# Side-chain replacements in a minibinder against DinB

The target was the damage-inducible protein DinB from Bacteroidota.

Target sequence: MSPPVGENAYFQHVCQPVFNSAPFMDITIVIRQYAEYDRWASTRIADRLAREPDGLLDTPLQSSFPSLRATLMHVRNAHAAWFQRMSGIPQQWPAEPSDELGTFLKHVNVMCGYATTLPLEALMGDATYTDLKGNAHTTPRWQPLMHCFNHGSYHRGQIVSMMRQLGLDDIPATDLVVYQRLLKKGGA

Starting minibinder: GRSEEEERRELRYQIMALEALIELLDESIKRILQRYKSSDDPEEREQLLHQIPAIEAQKEHALAALDDVRARFEDAEEEDDEDEDEFD

Computed backbone of the complex, before any changes:
Amino acid sequence: MSPPVGENAYFQHVCQPVFNSAPFMDITIVIRQYAEYDRWASTRIADRLAREPDGLLDTPLQSSFPSLRATLMHVRNAHAAWFQRMSGIPQQWPAEPSDELGTFLKHVNVMCGYATTLPLEALMGDATYTDLKGNAHTTPRWQPLMHCFNHGSYHRGQIVSMMRQLGLDDIPATDLVVYQRLLKKGGA
Amino acid sequence: GRSEEEERRELRYQIMALEALIELLDESIKRILQRYKSSDDPEEREQLLHQIPAIEAQKEHALAALDDVRARFEDAEEEDDEDEDEFD
């Protein structure tokens, strides 16, 4: 299976093709895996935190944001904002008025559903959006999707650190390679 | 390959993600219509209505994907019936 020629020009331009008879991977597979990883990792963290009293989420800690809840809601709002920008839906920040833990996974799931249904043409095609300062941007859709999942991973590291500062045990592993190994076993 | 239990779990997560997306697209349409009804600005009202067809197209696409994943989930359940046999 070869990638579509015109729709995969970025990979041909940036990375020289290195193949032959092996099955070909394209950006659709990469973005889908990253989206599914983001959902998987986020779910493991949120499920672990749901076993604690809700008030623990508000314990003051020193990090980019002052608590687990503030960090989770920032990631939620960023996920929602990128979804809104990519989908042409009016931006809304915060994503919703509630800051309950369940709203974090809600918006993680929305972005995962969106990203995993996009065909190659949409991923390579431009999204046009206006940032919070009013500046217009045009970029291939796969780039802000990759950023969204990367941003989630960045803050998940802070969340794990906060969980350790609070003395929580049984903190789930959320490394990307752990997820990828599960995929080879057929479990994710 | 993988265990049928693991395949079912993966498909269930895909269903949950698509259901969340579809629900949010429906909520977005409702919010756009609500803002349309409450707006006094004719230009804003027209812009809001222009947003709906693209969102509906996204919803139709997500619904087709959901139907596909649900069919695959039911096929995996059929294969897993042997694992649910009563322990006699």

All structures and outcomes described here were predicted by computation, and none was measured.

## A20G/Q58I

A20G/Q58I was classed as strongly affinity-reducing in prediction, relative to the starting design, which served as the reference. Binder A20, in the first helix, had rested against target N109, while Q58, in the second, had hydrogen-bonded to target S87. The variant could not be placed reliably. Glycine destabilizes helices and isoleucine has no hydrogen-bonding side chain, so either could have been responsible.

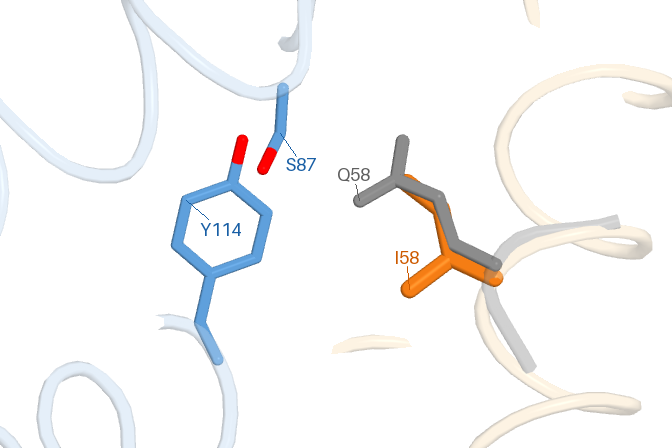
Q58I overlaid on the earlier pose near target S87 and Y114, with the old side chain gray, the new one orange and target residues blue. The close-ups each come from a single predicted structure, whose polar contacts are dashed; the discussion ignores those that don't recur across predictions.

## E6L/L25K

The predicted effect of E6L/L25K on binding was sharply negative. In the binder's first helix, E6 had only grazed target G186, and L25 had lain at the edge of target F83 and I89. No dependable bound arrangement emerged. A charged lysine beside these nonpolar residues was the likelier cause.

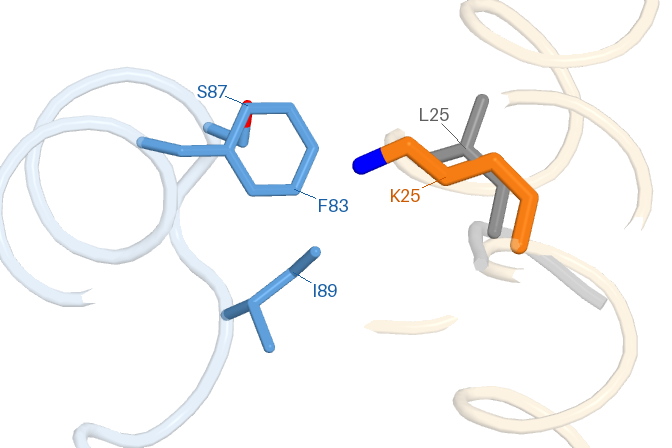
L25K overlaid on the earlier pose near target F83, S87 and I89.

## R2L/R9V

Variant R2L/R9V behaved in the model much like the reference. Binder L2 kept the arginine's contact with target G186 and added a hydrogen bond between backbones, while position 9 stayed clear of the target. Elsewhere, binder R31 lost its hydrogen bond to target Q92. Neither replacement was kept.

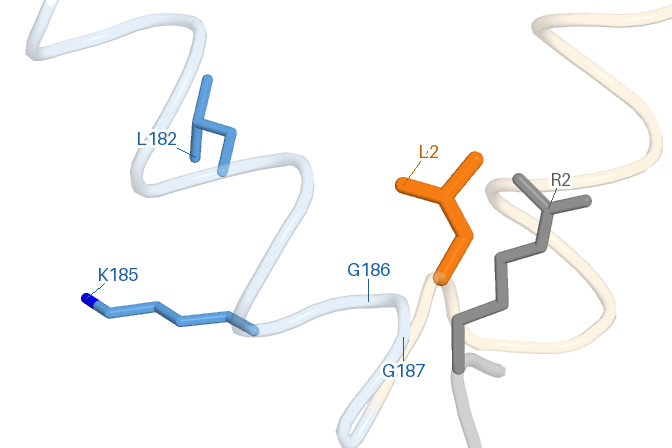
R2L near target L182, K185, G186 and G187.

## E7N/A20P

E7N/A20P amounted to a predicted loss for binding. Binder position 7 had no lasting target contact with either residue, whereas P20 only brushed target N109 and V110. Binder L25 settled against target F83, but the E27 salt bridge to target K106 and the R31 hydrogen bond to target Q92 disappeared. Proline, lacking a backbone NH, may have distorted the first helix.

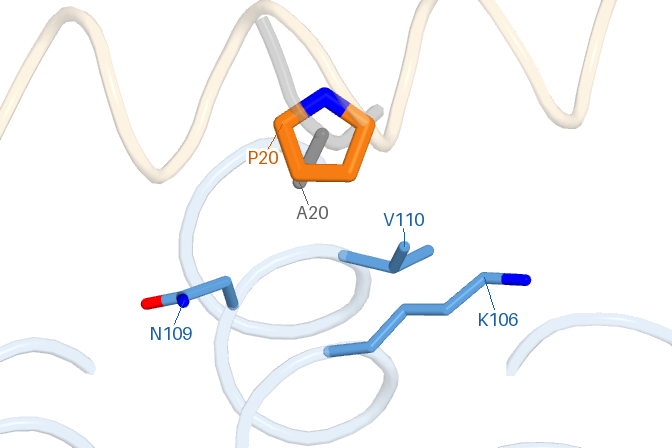
A20P near target K106, N109 and V110.

## L21R/Q51W

The prediction classed L21R/Q51W as severely affinity-reducing. Binder L21 had nestled against target F83, G113 and Y114, and Q51, in the second helix, had leaned on target P90. The variant had no convincing pose. Burying arginine in the leucine's nonpolar site was probably costly, although the bulky tryptophan may have contributed.

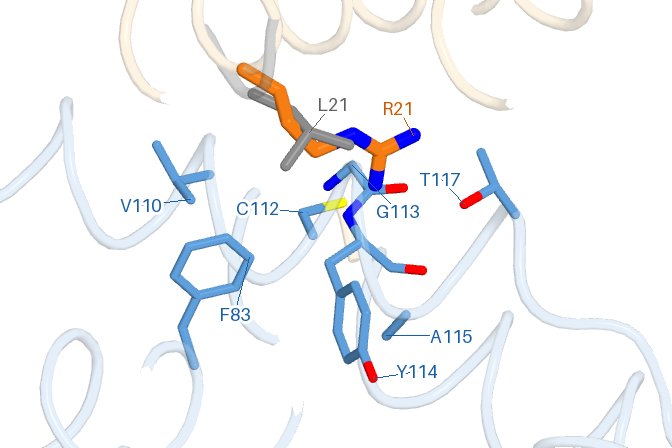
L21R overlaid on the earlier pose among target residues including F83, G113 and Y114.

## R2E/Q14R

The computed effect of R2E/Q14R on binding was positive, and this design became the reference. Binder E2 gave up the contact with target G186, and R14, like the glutamine before it, only skirted target E36. A positive charge near that glutamate might have helped, but no salt bridge appeared, and the contacts did not explain the gain.

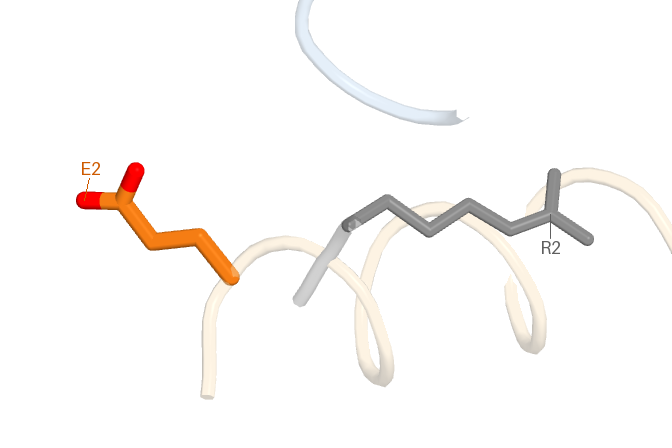
R2E with the old binder overlaid on the new pose, with no target residue close enough to be drawn.

## A17S/L25F

Variant A17S/L25F behaved as an improved binder in prediction and became the reference. Binder F25 packed against target F83 and I89, which leucine had scarcely reached. Binder S17 traded alanine's packing on target C112 for glancing contacts with R39, N109, C112 and G113, and binder Q58 retained its hydrogen bond to the target S87 backbone while losing the other to that residue. Fuller coverage of the nonpolar patch by the aromatic ring was a plausible explanation, though the replacements were not tested apart.

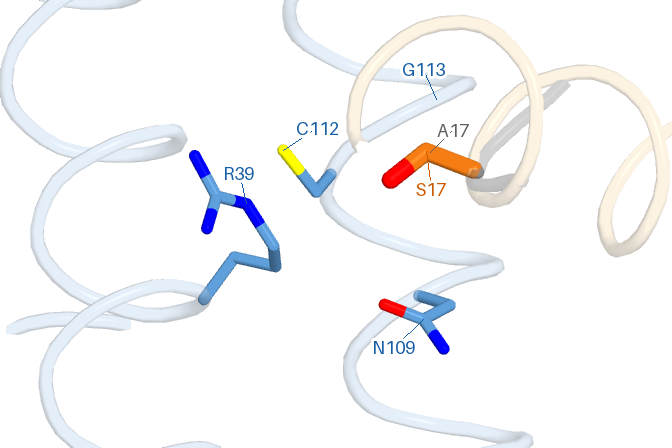
A17S near target R39, N109, C112 and G113.

## A20F/F25H

A20F/F25H came out as a large predicted loss for binding. At binder position 20, alanine had fitted against target N109 and V110, whereas phenylalanine lay against K106 and N109. Binder H25 kept target F83 but lost I89. A new hydrogen bond from binder S17 to target N109 did not compensate. Excess bulk at 20, a more polar ring at 25, or both may have spoiled the fit.

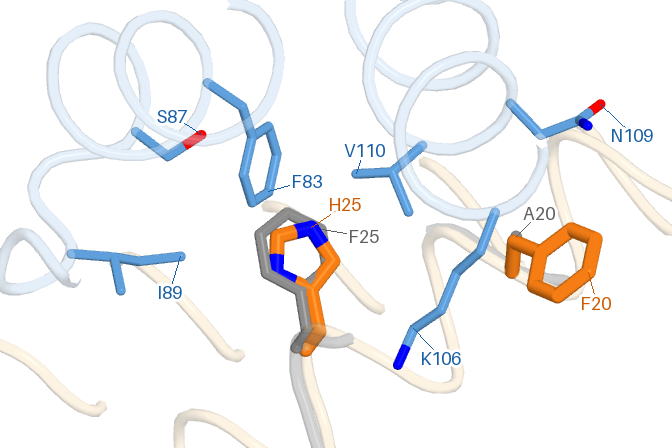
A20F and F25H near target F83, S87, I89, K106, N109 and V110.

## L18I/L21V

L18I/L21V was classed as affinity-reducing in the model. Binder I18 pressed more closely on target T117 than leucine had, and V21 kept the contacts with target F83, G113 and Y114 while adding V110. In the second helix, binder A65 reached T117, but H61 lost its hydrogen bond to that residue's backbone. Both new side chains were β-branched, which suits helices less well than leucine and may have outweighed the added packing.

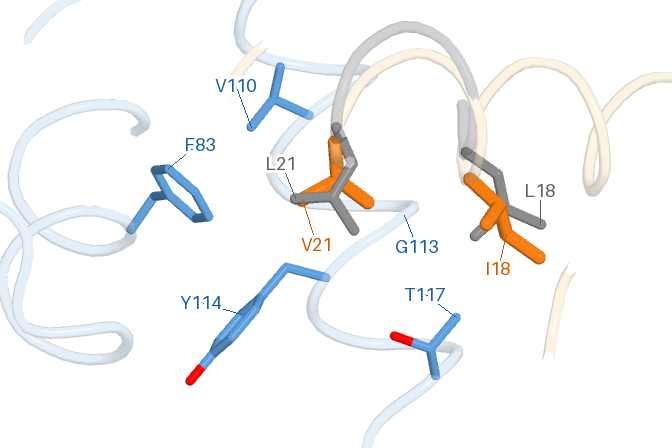
L21V and L18I near target F83, V110, G113, Y114 and T117.

## S3L/Y13Q

The predicted effect of S3L/Y13Q on binding was neutral, and the reference stood. Binder L3 made firmer contact with target G186 than serine had. At binder position 13, tyrosine's packing on target R39 gave way to a backbone hydrogen bond, and S17 formed hydrogen bonds to target R39 and N109. These polar contacts may merely have offset the lost aromatic packing.

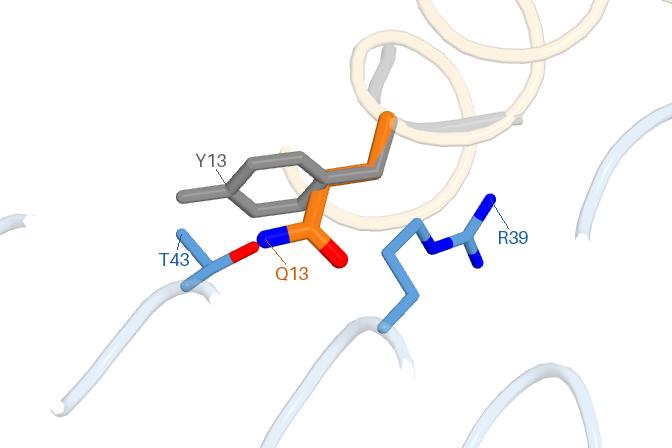
Y13Q near target R39 and T43.

## L24V/S28A

Variant L24V/S28A was modelled as roughly equivalent to the reference and was not kept. Binder V24 still met target F83 and V110, and A28 still met target I89, suggesting that smaller side chains sufficed. Target N109 gained packing from binder S17 and lost it from A20. The salt bridge between binder E27 and target K106 vanished without evident net cost.

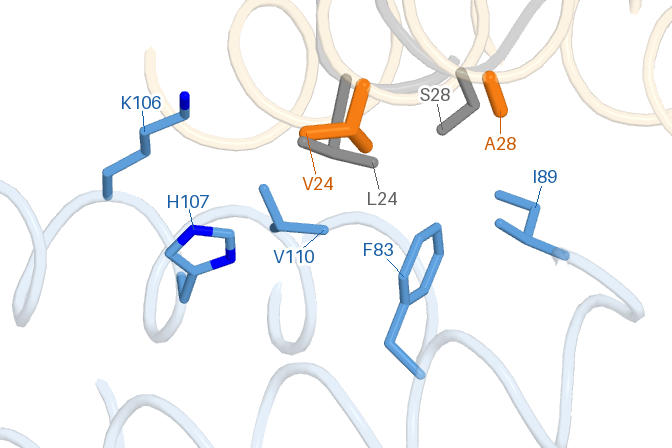
L24V and S28A near target F83, I89, K106, H107 and V110.

## S3G/E44R

S3G/E44R made little predicted difference to binding and was also set aside. Binder G3 lost serine's faint contact with target G186, and position 44, in the second helix, stayed off the target with either charge. Both sites appeared peripheral.

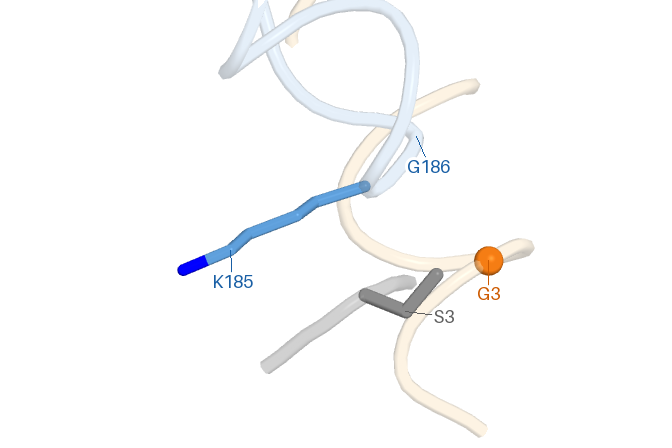
S3G near target K185 and G186.

## L24A/Q51M

L24A/Q51M was classed as affinity-enhancing in prediction and became the reference. Binder A24 preserved the packing on target F83 and V110, and M51 preserved that on target P90. Alanine may have let the helix sit more comfortably, and flexible, nonpolar methionine may have suited the proline ring, but the unchanged partners left the cause open.

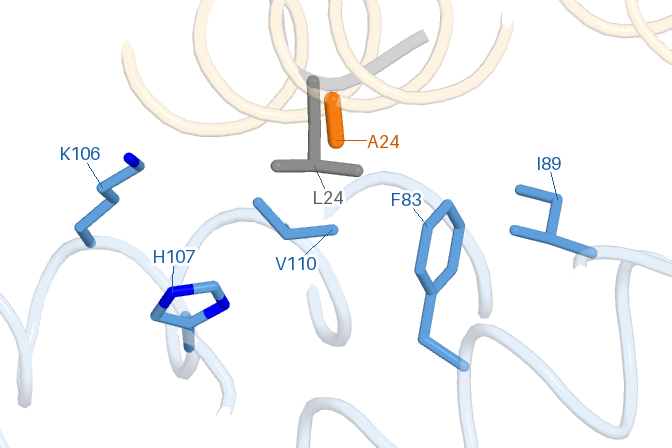
L24A near target F83, I89, K106, H107 and V110.

## L21I/R31Q

The computed effect of L21I/R31Q on binding was strongly negative. Binder I21 kept target G113 and Y114 but exchanged F83 for V110. Binder Q31 hardly reached target Q92, which arginine had both packed against and hydrogen-bonded. Binder E27 also lost its salt bridge to target K106, and H61 let go of target T117. Losses on both helices suggested a shifted fit, attributable to neither replacement alone.

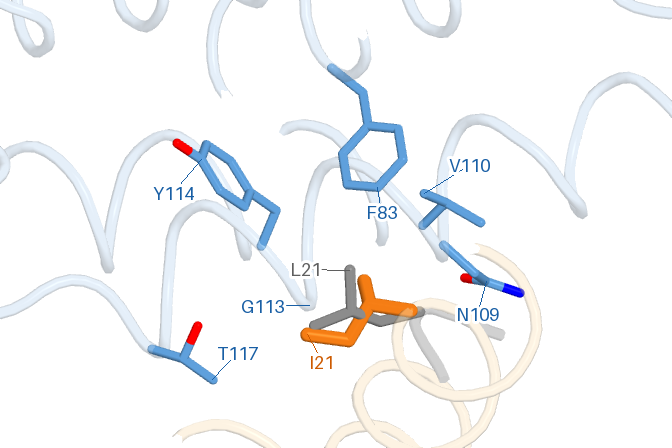
L21I near target F83, N109, V110, G113, Y114 and T117.

## E6D/A24D

Variant E6D/A24D behaved in prediction as a badly compromised binder. Binder E6 had only brushed target G186 and G187, whereas A24 had sat against target F83 and V110. No credible complex was obtained. Since leucine, valine and alanine had all been accommodated at 24, a carboxylate against this nonpolar surface was the more probable cause.

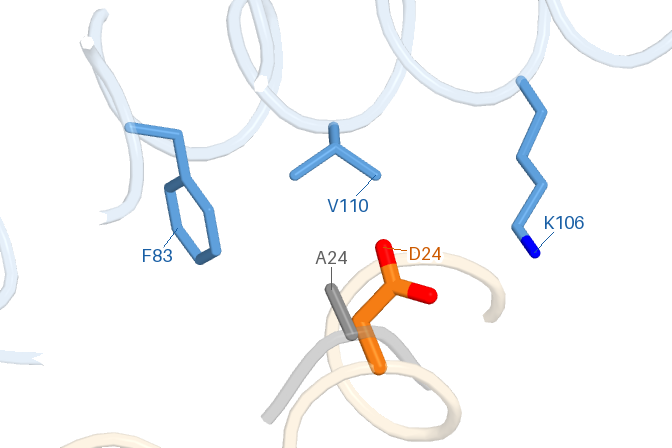
A24D overlaid on the earlier pose near target F83, K106 and V110.

## The final design

The best design combined R2E/Q14R, A17S/L25F and L24A/Q51M. Its interface was modelled with confidence, and it was predicted to bind far better than the start.

Final sequence: GESEEEERRELRYRIMSLEALIEAFDESIKRILQRYKSSDDPEEREQLLHMIPAIEAQKEHALAALDDVRARFEDAEEEDDEDEDEFD

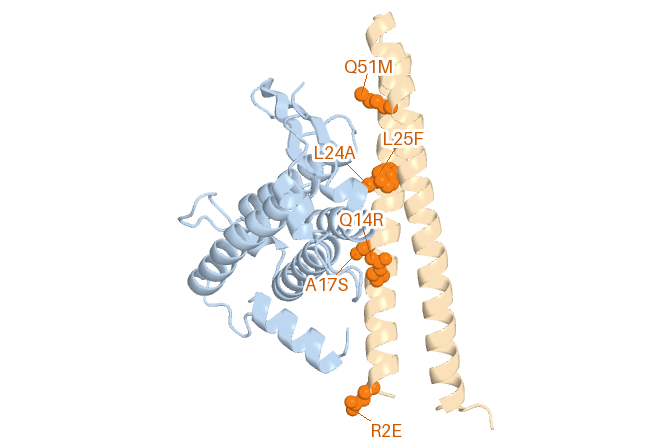
The final complex, with the target pale blue, the binder pale orange and side chains that differ from the start as orange spheres.

## What the target asks of a binder

The predictions favored a nonpolar face on the binder's first helix: alanine at 20 against target N109 and V110, leucine at 21 against F83, G113 and Y114, alanine at 24 against F83 and V110, and phenylalanine at 25 over F83 and I89. Binder S28, I32, M51 and I55 extended the packing onto the target's I89–P90 loop.

Around this core, the favored design kept binder Y13 against target R39 and polar links from binder E27, R31, Q58 and H61 to target K106, Q92, S87 and T117, respectively. The E27 and R31 links could each lapse without a net predicted penalty, and binder positions 3, 9 and 44 appeared tolerant.

Because replacements came in pairs, these preferences remained inferences. The predictions argued against charge at binder positions 21, 24 and 25, β-branching at 21, histidine at 25, and glycine, proline or a bulky ring at 20.